# Substitutions in a minibinder against TsaE

The target was the tRNA threonylcarbamoyladenosine biosynthesis protein TsaE.

Target sequence: MTTNLPLPFCHDLADEAATIAFGRGIAALLRPGDVVALWGDLGAGKSCLARAIIMARKPEENEAPSPTFTLVQTYGDIWHFDLYRIREADEIYELGWDEAREDGILLIEWPDRLGTLLPENRLDITLTFPSPDRPDRRMICLTASPAWLDRWSAFRALVP

Starting binder sequence: SFDKRYPPEELEEVLEEAKEKAVEYFKVLKEEIENADLDDLDYFALAIEFANNSAPEYRAAFKQLSFEESVEVMKEVVEKLLSQ

This is the structural model for those sequences.
């Protein structure tokens, strides 16, 4: 039981509104201490999904832009990292990594920039472009470490 | 781009090694995979999981694949996994 990984799944998102709705669903299932890695190329919708998660959990926030130049922005217990411009993985410690890891909810764009510092215990969300002839559509794929198994049926239920 | 782009012959060689690594990686999920009715989206999800948790050279190779190519590679991986 505890050695099995949650079986990964994908879902087709028709447009930006579908991405936002899915993000709201994800937000409701997150807990303190969760690490969410957001994968995908430029323009795939990572920032849109991050904003949807932040605004669902912090409804007082009108904006939640990706912190592309500052690398990190906080919203209560939520730590939004955008690591596109990080120079070296260990710079993350100057951004409050140790504090974030204690009990924050971490949303990490461009997680491959962390290399071995990327926590093994995490939710991975990947946004891709399913085909060039449908530019507004995205595919969202969810994968996770074994610690997420007890919530996995709830995540799968986000797919209509 | 942070990832290497392989020419075709080199890509084929890296992918063969990546398939062997993927078979080993998914042993812990063998029972779940055996009991699932996998469609193409499920095979793609397995490819994504492997890529996101593998060495940079294998991740780079998988990122060069189309959706259809990724599904086909993962069908081969699952076939090998279940044959063990």

All structures and changes in binding came from prediction, not from measurement.

## 1. Alanine 45 to leucine

Changing binder alanine 45 to leucine gave a mutant far inferior to the start by the score. Alanine had rested against target Pro8 and Phe9, whereas the mutant could not be placed reliably. The site probably lacked room for a larger side chain.

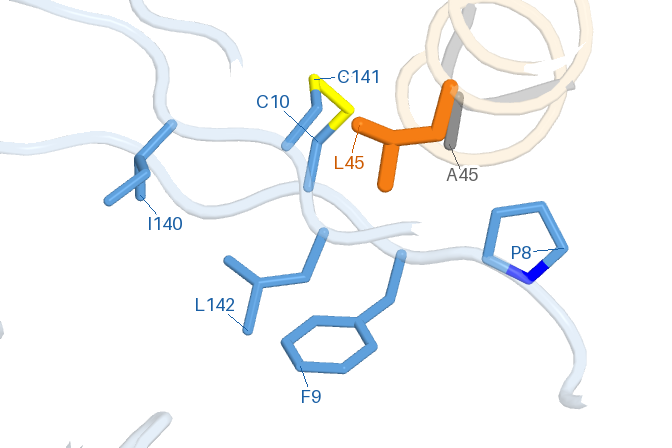
Alanine 45 (gray) to leucine (orange), overlaid on the earlier pose, with target residues including Pro8, Phe9 and Cys141 in blue. Dashes in these pictures mark polar contacts in a single prediction; a bond that most other predictions lack is treated as absent in the text.

## 2. Glutamate 49 to glutamine

The substitution of glutamate 49 to glutamine was far superior by the score and was kept. Both side chains lay against target Pro8 and Thr143, so a neutral amide may have suited this uncharged patch better than a carboxylate. Binder Leu29 also reached target Leu7, while binder Leu41 left target Cys10.

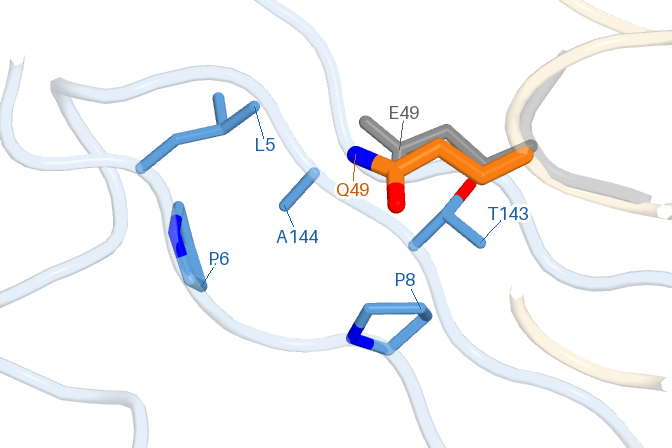
Glutamate 49 to glutamine, beside target Pro8, Thr143 and Ala144.

## 3. Glutamate 32 to threonine

By the score, glutamate 32 to threonine was superior to the best design so far and was carried forward. Glutamate had only grazed target Thr2 and Leu7. Threonine settled against Leu7, plausibly because a short, methyl-bearing side chain made a better neighbor for leucine.

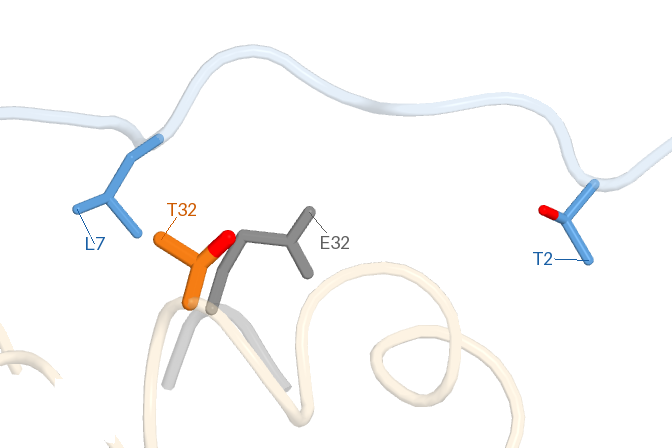
Glutamate 32 to threonine, with target Thr2 and Leu7.

## 4. Isoleucine 48 to arginine

Isoleucine 48 to arginine proved inferior by the score. Isoleucine had covered target Thr126 and Cys141, but arginine retained only Thr126, suggesting that this strand surface preferred nonpolar cover. Binder Leu41 also lost target Met139, and binder Lys63 lost a salt bridge to target Asp41.

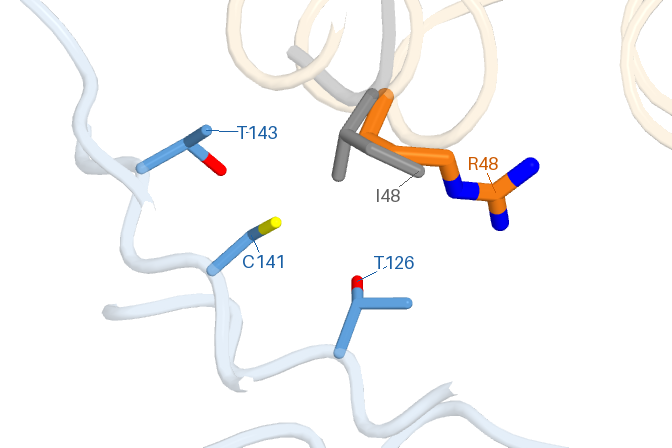
Isoleucine 48 to arginine, with target Thr126, Cys141 and Thr143.

## 5. Leucine 29 to glutamine and lysine in place of leucine 41

Together, leucine 29 to glutamine and leucine 41 to lysine were superior by the score, and both were kept. Gln29 stayed against target Leu5 and added hydrogen bonds to the backbone of Leu5 and Pro6. Lys41 preserved the contact with target Met139 and formed a salt bridge to Asp12. Either substitution could have supplied the gain.

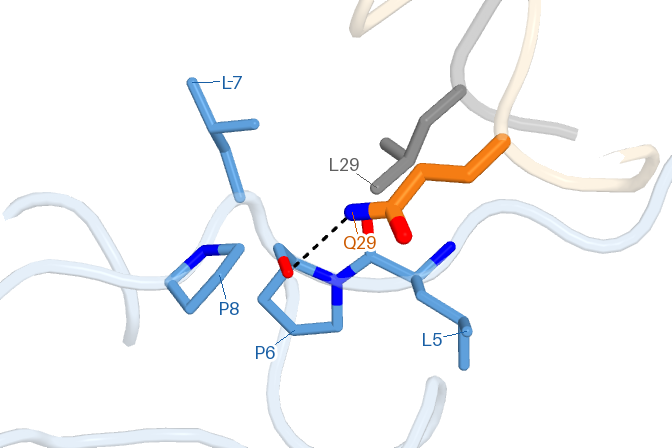
Leucine 29 to glutamine, along target Leu5 through Pro8.

## 6. Asparagine 53 to aspartate

The asparagine 53 to aspartate mutant was far inferior by the score. A hydrogen bond to target Arg122 became a salt bridge, but the new carboxylate also sat near target Asp124. Repulsion there may have outweighed the attraction.

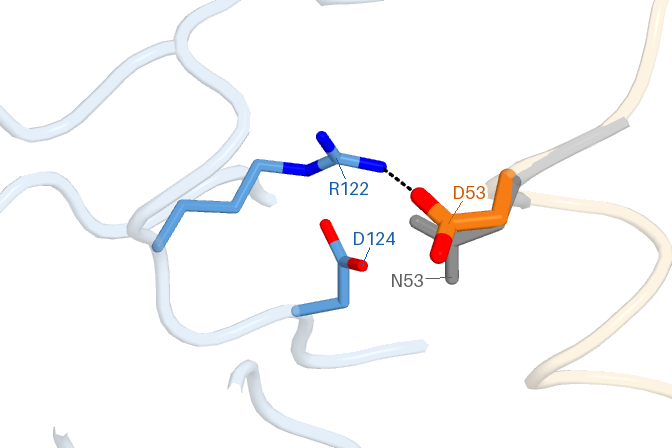
Asparagine 53 to aspartate, near target Arg122 and Asp124.

## 7. Phenylalanine 2 to serine and valine 28 to proline

Pairing phenylalanine 2 to serine with valine 28 to proline left the score about level, and neither was kept. Ser2 gave up the ring's contacts with target Tyr84, Trp110 and Arg113. Pro28 lost valine's contact with target Leu5 and merely brushed Thr3. These loop contacts appeared dispensable.

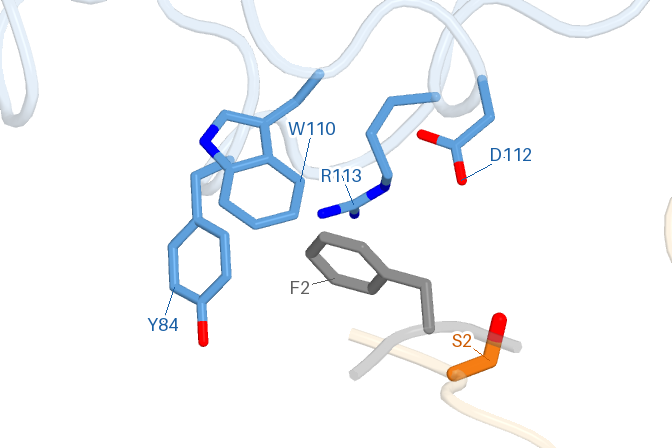
Phenylalanine 2 to serine, with target Tyr84, Trp110 and Arg113.

## 8. Lysine 41 to asparagine and phenylalanine 44 to leucine

With lysine 41 to asparagine and phenylalanine 44 to leucine, the binder was inferior by the score. Asn41 lacked the salt bridge to target Asp12, and Leu44 met target Cys10 instead of Thr128, Met139 and Cys141. Binder Phe67 also left Met139. The costs of lost charge and lost packing could not be separated.

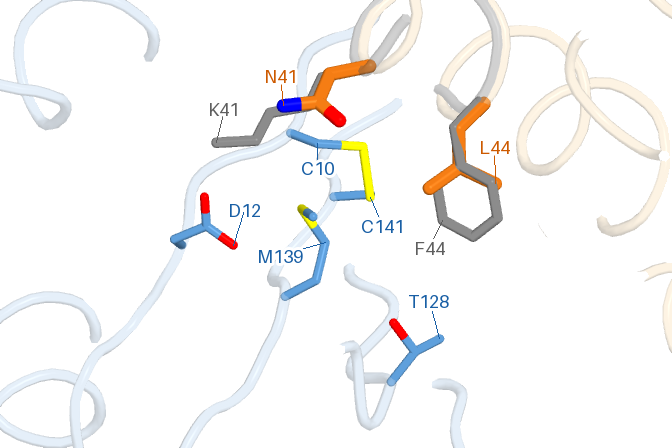
Lysine 41 to asparagine and phenylalanine 44 to leucine, with target Cys10, Asp12 and Met139.

## 9. Phenylalanine 2 to tyrosine and valine 28 to alanine

Phenylalanine 2 to tyrosine plus valine 28 to alanine scored on a par with the best design so far and was set aside. Tyr2 held no lasting contact with the target, and Ala28 slipped off target Leu5, again suggesting that these positions contributed little.

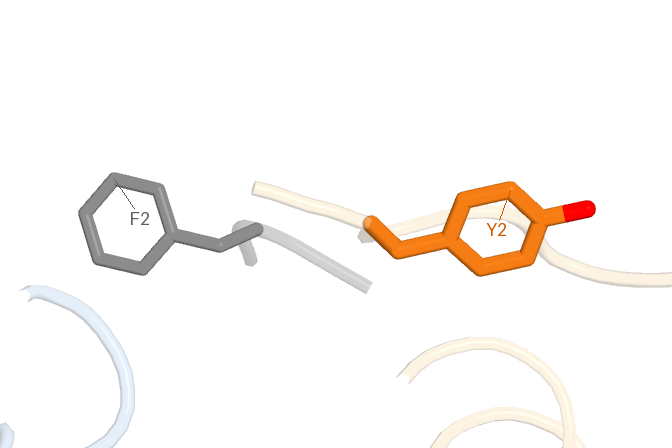
Phenylalanine 2 to tyrosine, with the earlier binder overlaid on the new pose and no target residue near enough to draw.

## 10. Phenylalanine 2 to tyrosine and phenylalanine 44 to aspartate

Combining phenylalanine 2 to tyrosine with phenylalanine 44 to aspartate was far inferior by the score. No dependable complex emerged. Since Tyr2 had been tolerated in mutant 9, a plausible but unisolated cause was the carboxylate placed where a ring had covered target Thr128, Met139 and Cys141.

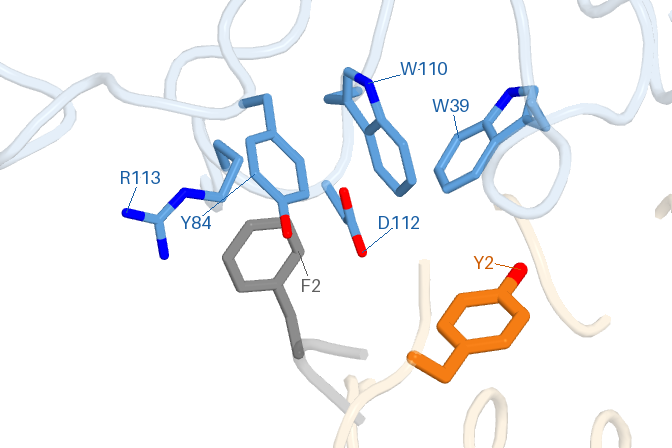
Phenylalanine 2 to tyrosine, overlaid on the earlier pose near target Tyr84, Trp110 and Arg113.

## 11. Phenylalanine 2 to valine and alanine 45 to methionine

The mutant carrying phenylalanine 2 to valine and alanine 45 to methionine was far inferior by the score. Its position on the target was uncertain. Crowding against target Pro8 and Phe9 would fit both this result and mutant 1, although Val2 may have contributed.

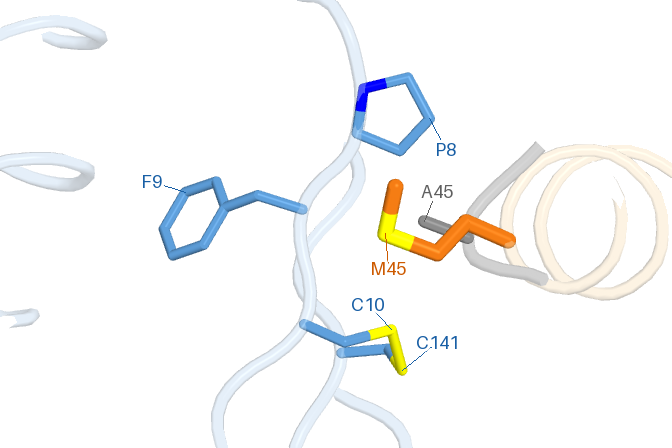
Alanine 45 to methionine, with target Pro8, Phe9, Cys10 and Cys141.

## 12. Lysine 41 to glutamate and asparagine 53 to glutamate

By the score, lysine 41 to glutamate with asparagine 53 to glutamate was far inferior. The model gave no trustworthy arrangement. The old side chains had engaged target Asp12 and Arg122, and the new acids may have been repelled by target Asp12 and Asp124.

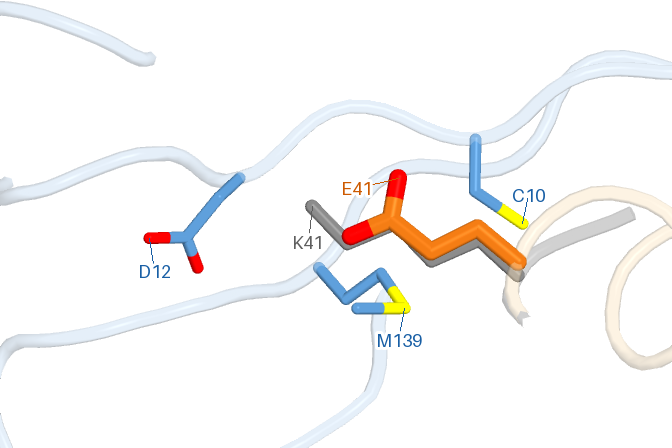
Lysine 41 to glutamate, with target Cys10, Asp12 and Met139.

## 13. Phenylalanine 44 to serine and isoleucine 48 to tyrosine

Phenylalanine 44 to serine with isoleucine 48 to tyrosine was comparable by the score and was not adopted. Ser44 surrendered the packing against target Thr128, Met139 and Cys141, while Tyr48 spanned target Thr126, Thr128 and Cys141. The new ring, one helical turn away, may have compensated for the old one.

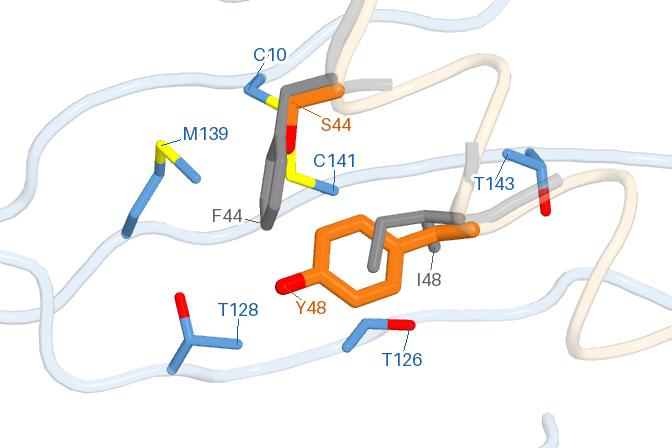
Phenylalanine 44 to serine and isoleucine 48 to tyrosine, over target Thr126, Thr128, Met139 and Cys141.

## 14. Aspartate 3 to glutamate

Changing aspartate 3 to glutamate hardly moved the score, so aspartate stayed. The acid lay near target Asp41 instead of target Asp112, apparently exchanging one repulsion for another.

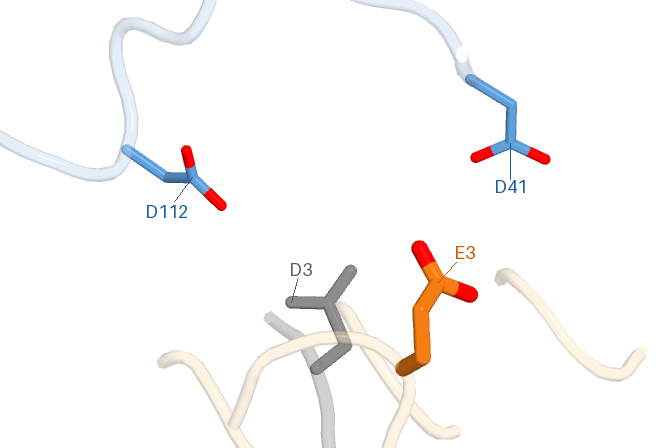
Aspartate 3 to glutamate, with target Asp41 and Asp112.

## 15. Leucine 46 to arginine

Leucine 46 to arginine was roughly equivalent by the score and was not retained. Both residues leaned on target Pro8, with arginine's aliphatic stem perhaps standing in for leucine.

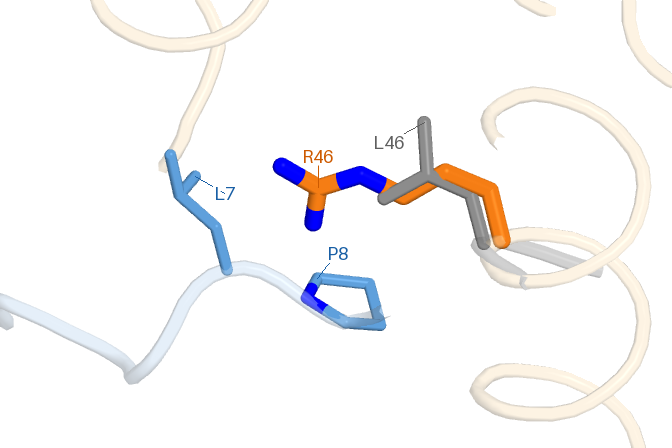
Leucine 46 to arginine, beside target Leu7 and Pro8.

## 16. Isoleucine 33 to leucine

After the substitution of isoleucine 33 to leucine, the score was essentially unchanged, and isoleucine remained. Each isomer only skimmed target Leu7, so the difference in shape probably mattered little.

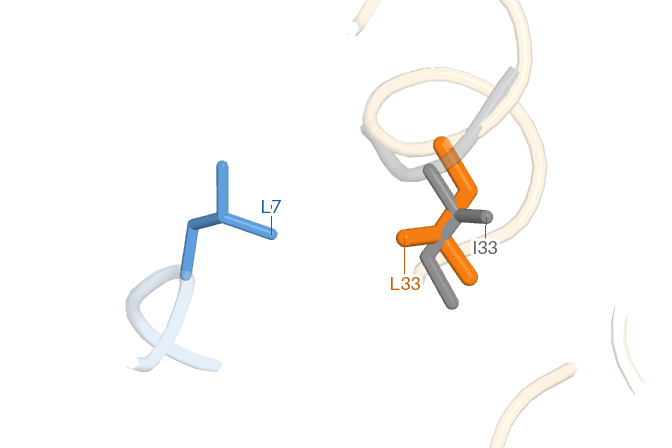
Isoleucine 33 to leucine, near target Leu7.

## 17. Valine 28 to threonine

Valine 28 to threonine about matched the best design so far by the score and was dropped. Thr28 left target Leu5 and scarcely reached Thr3. Binder Gln29 lost its hydrogen bond to target Pro6, and binder Thr32 left target Leu7. The contacts did not explain why these losses cost so little.

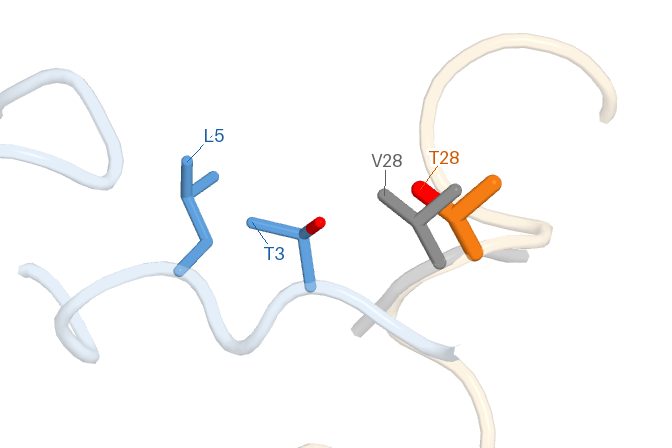
Valine 28 to threonine, with target Thr3 and Leu5.

## 18. Glutamine 29 to alanine and lysine 63 to arginine

Glutamine 29 to alanine with lysine 63 to arginine was superior by the score, and both were kept. Ala29 still touched target Leu5 but lacked glutamine's hydrogen bonds. Where Lys63 had only grazed target Asp41, Arg63 lay against target Trp39 and formed a salt bridge with Asp112, a setting suited to a flat, charged guanidinium group. Binder Thr32 gained a hydrogen bond to target Asn4, as did binder Gln49 to the backbone of target Ala144. Neither substitution was tested alone.

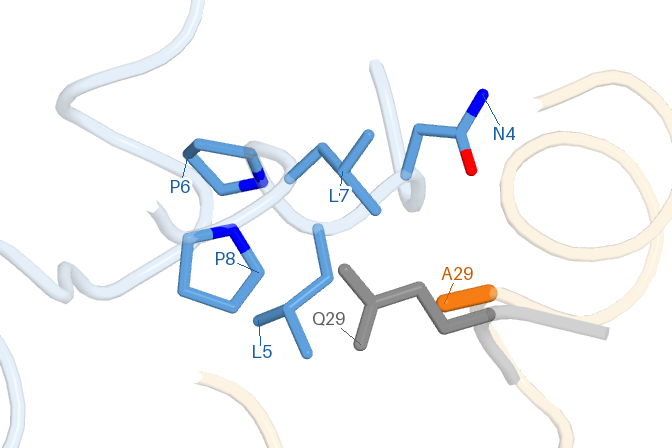
Glutamine 29 to alanine, along target Asn4 through Pro8.

## The final design

Mutant 18 was the best overall, far superior to the start by the score, with a confidently predicted interface. It carried Ala29, Thr32, Lys41, Gln49 and Arg63.

Final sequence: SFDKRYPPEELEEVLEEAKEKAVEYFKVAKETIENADLDDKDYFALAIQFANNSAPEYRAAFRQLSFEESVEVMKEVVEKLLSQ

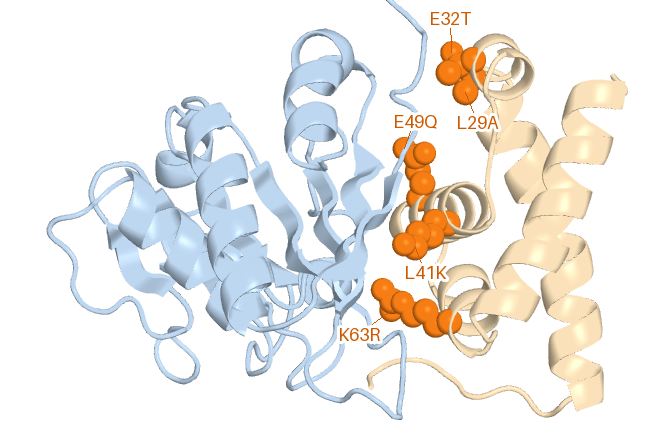
The final complex, with the target pale blue, the binder pale orange and side chains that differ from the start as orange spheres.

## What the predictions favored

The binder's third helix carried most of the interface. The predictions favored a small residue at 45 against target Pro8 and Phe9, and neutral glutamine at 49, the clearest single gain. They also favored bulky, uncharged cover from 44 and 48 around target Cys141, with a ring at either position. Binder Asn53 hydrogen-bonded to target Arg122, and the unvaried binder Asn52 engaged target Trp39, Arg122 and Thr126.

Around this core, threonine was preferred to glutamate at 32. Lysine at 41 facing target Asp12 and arginine at 63 facing target Asp112 were favored, though only within paired substitutions. Binder positions 2, 3, 28, 33 and 46 tolerated some change. The predictions argued against enlarging 45, arginine at 48 and acids at 49 or 53, and, on evidence from pairs alone, acids at 41 or 44.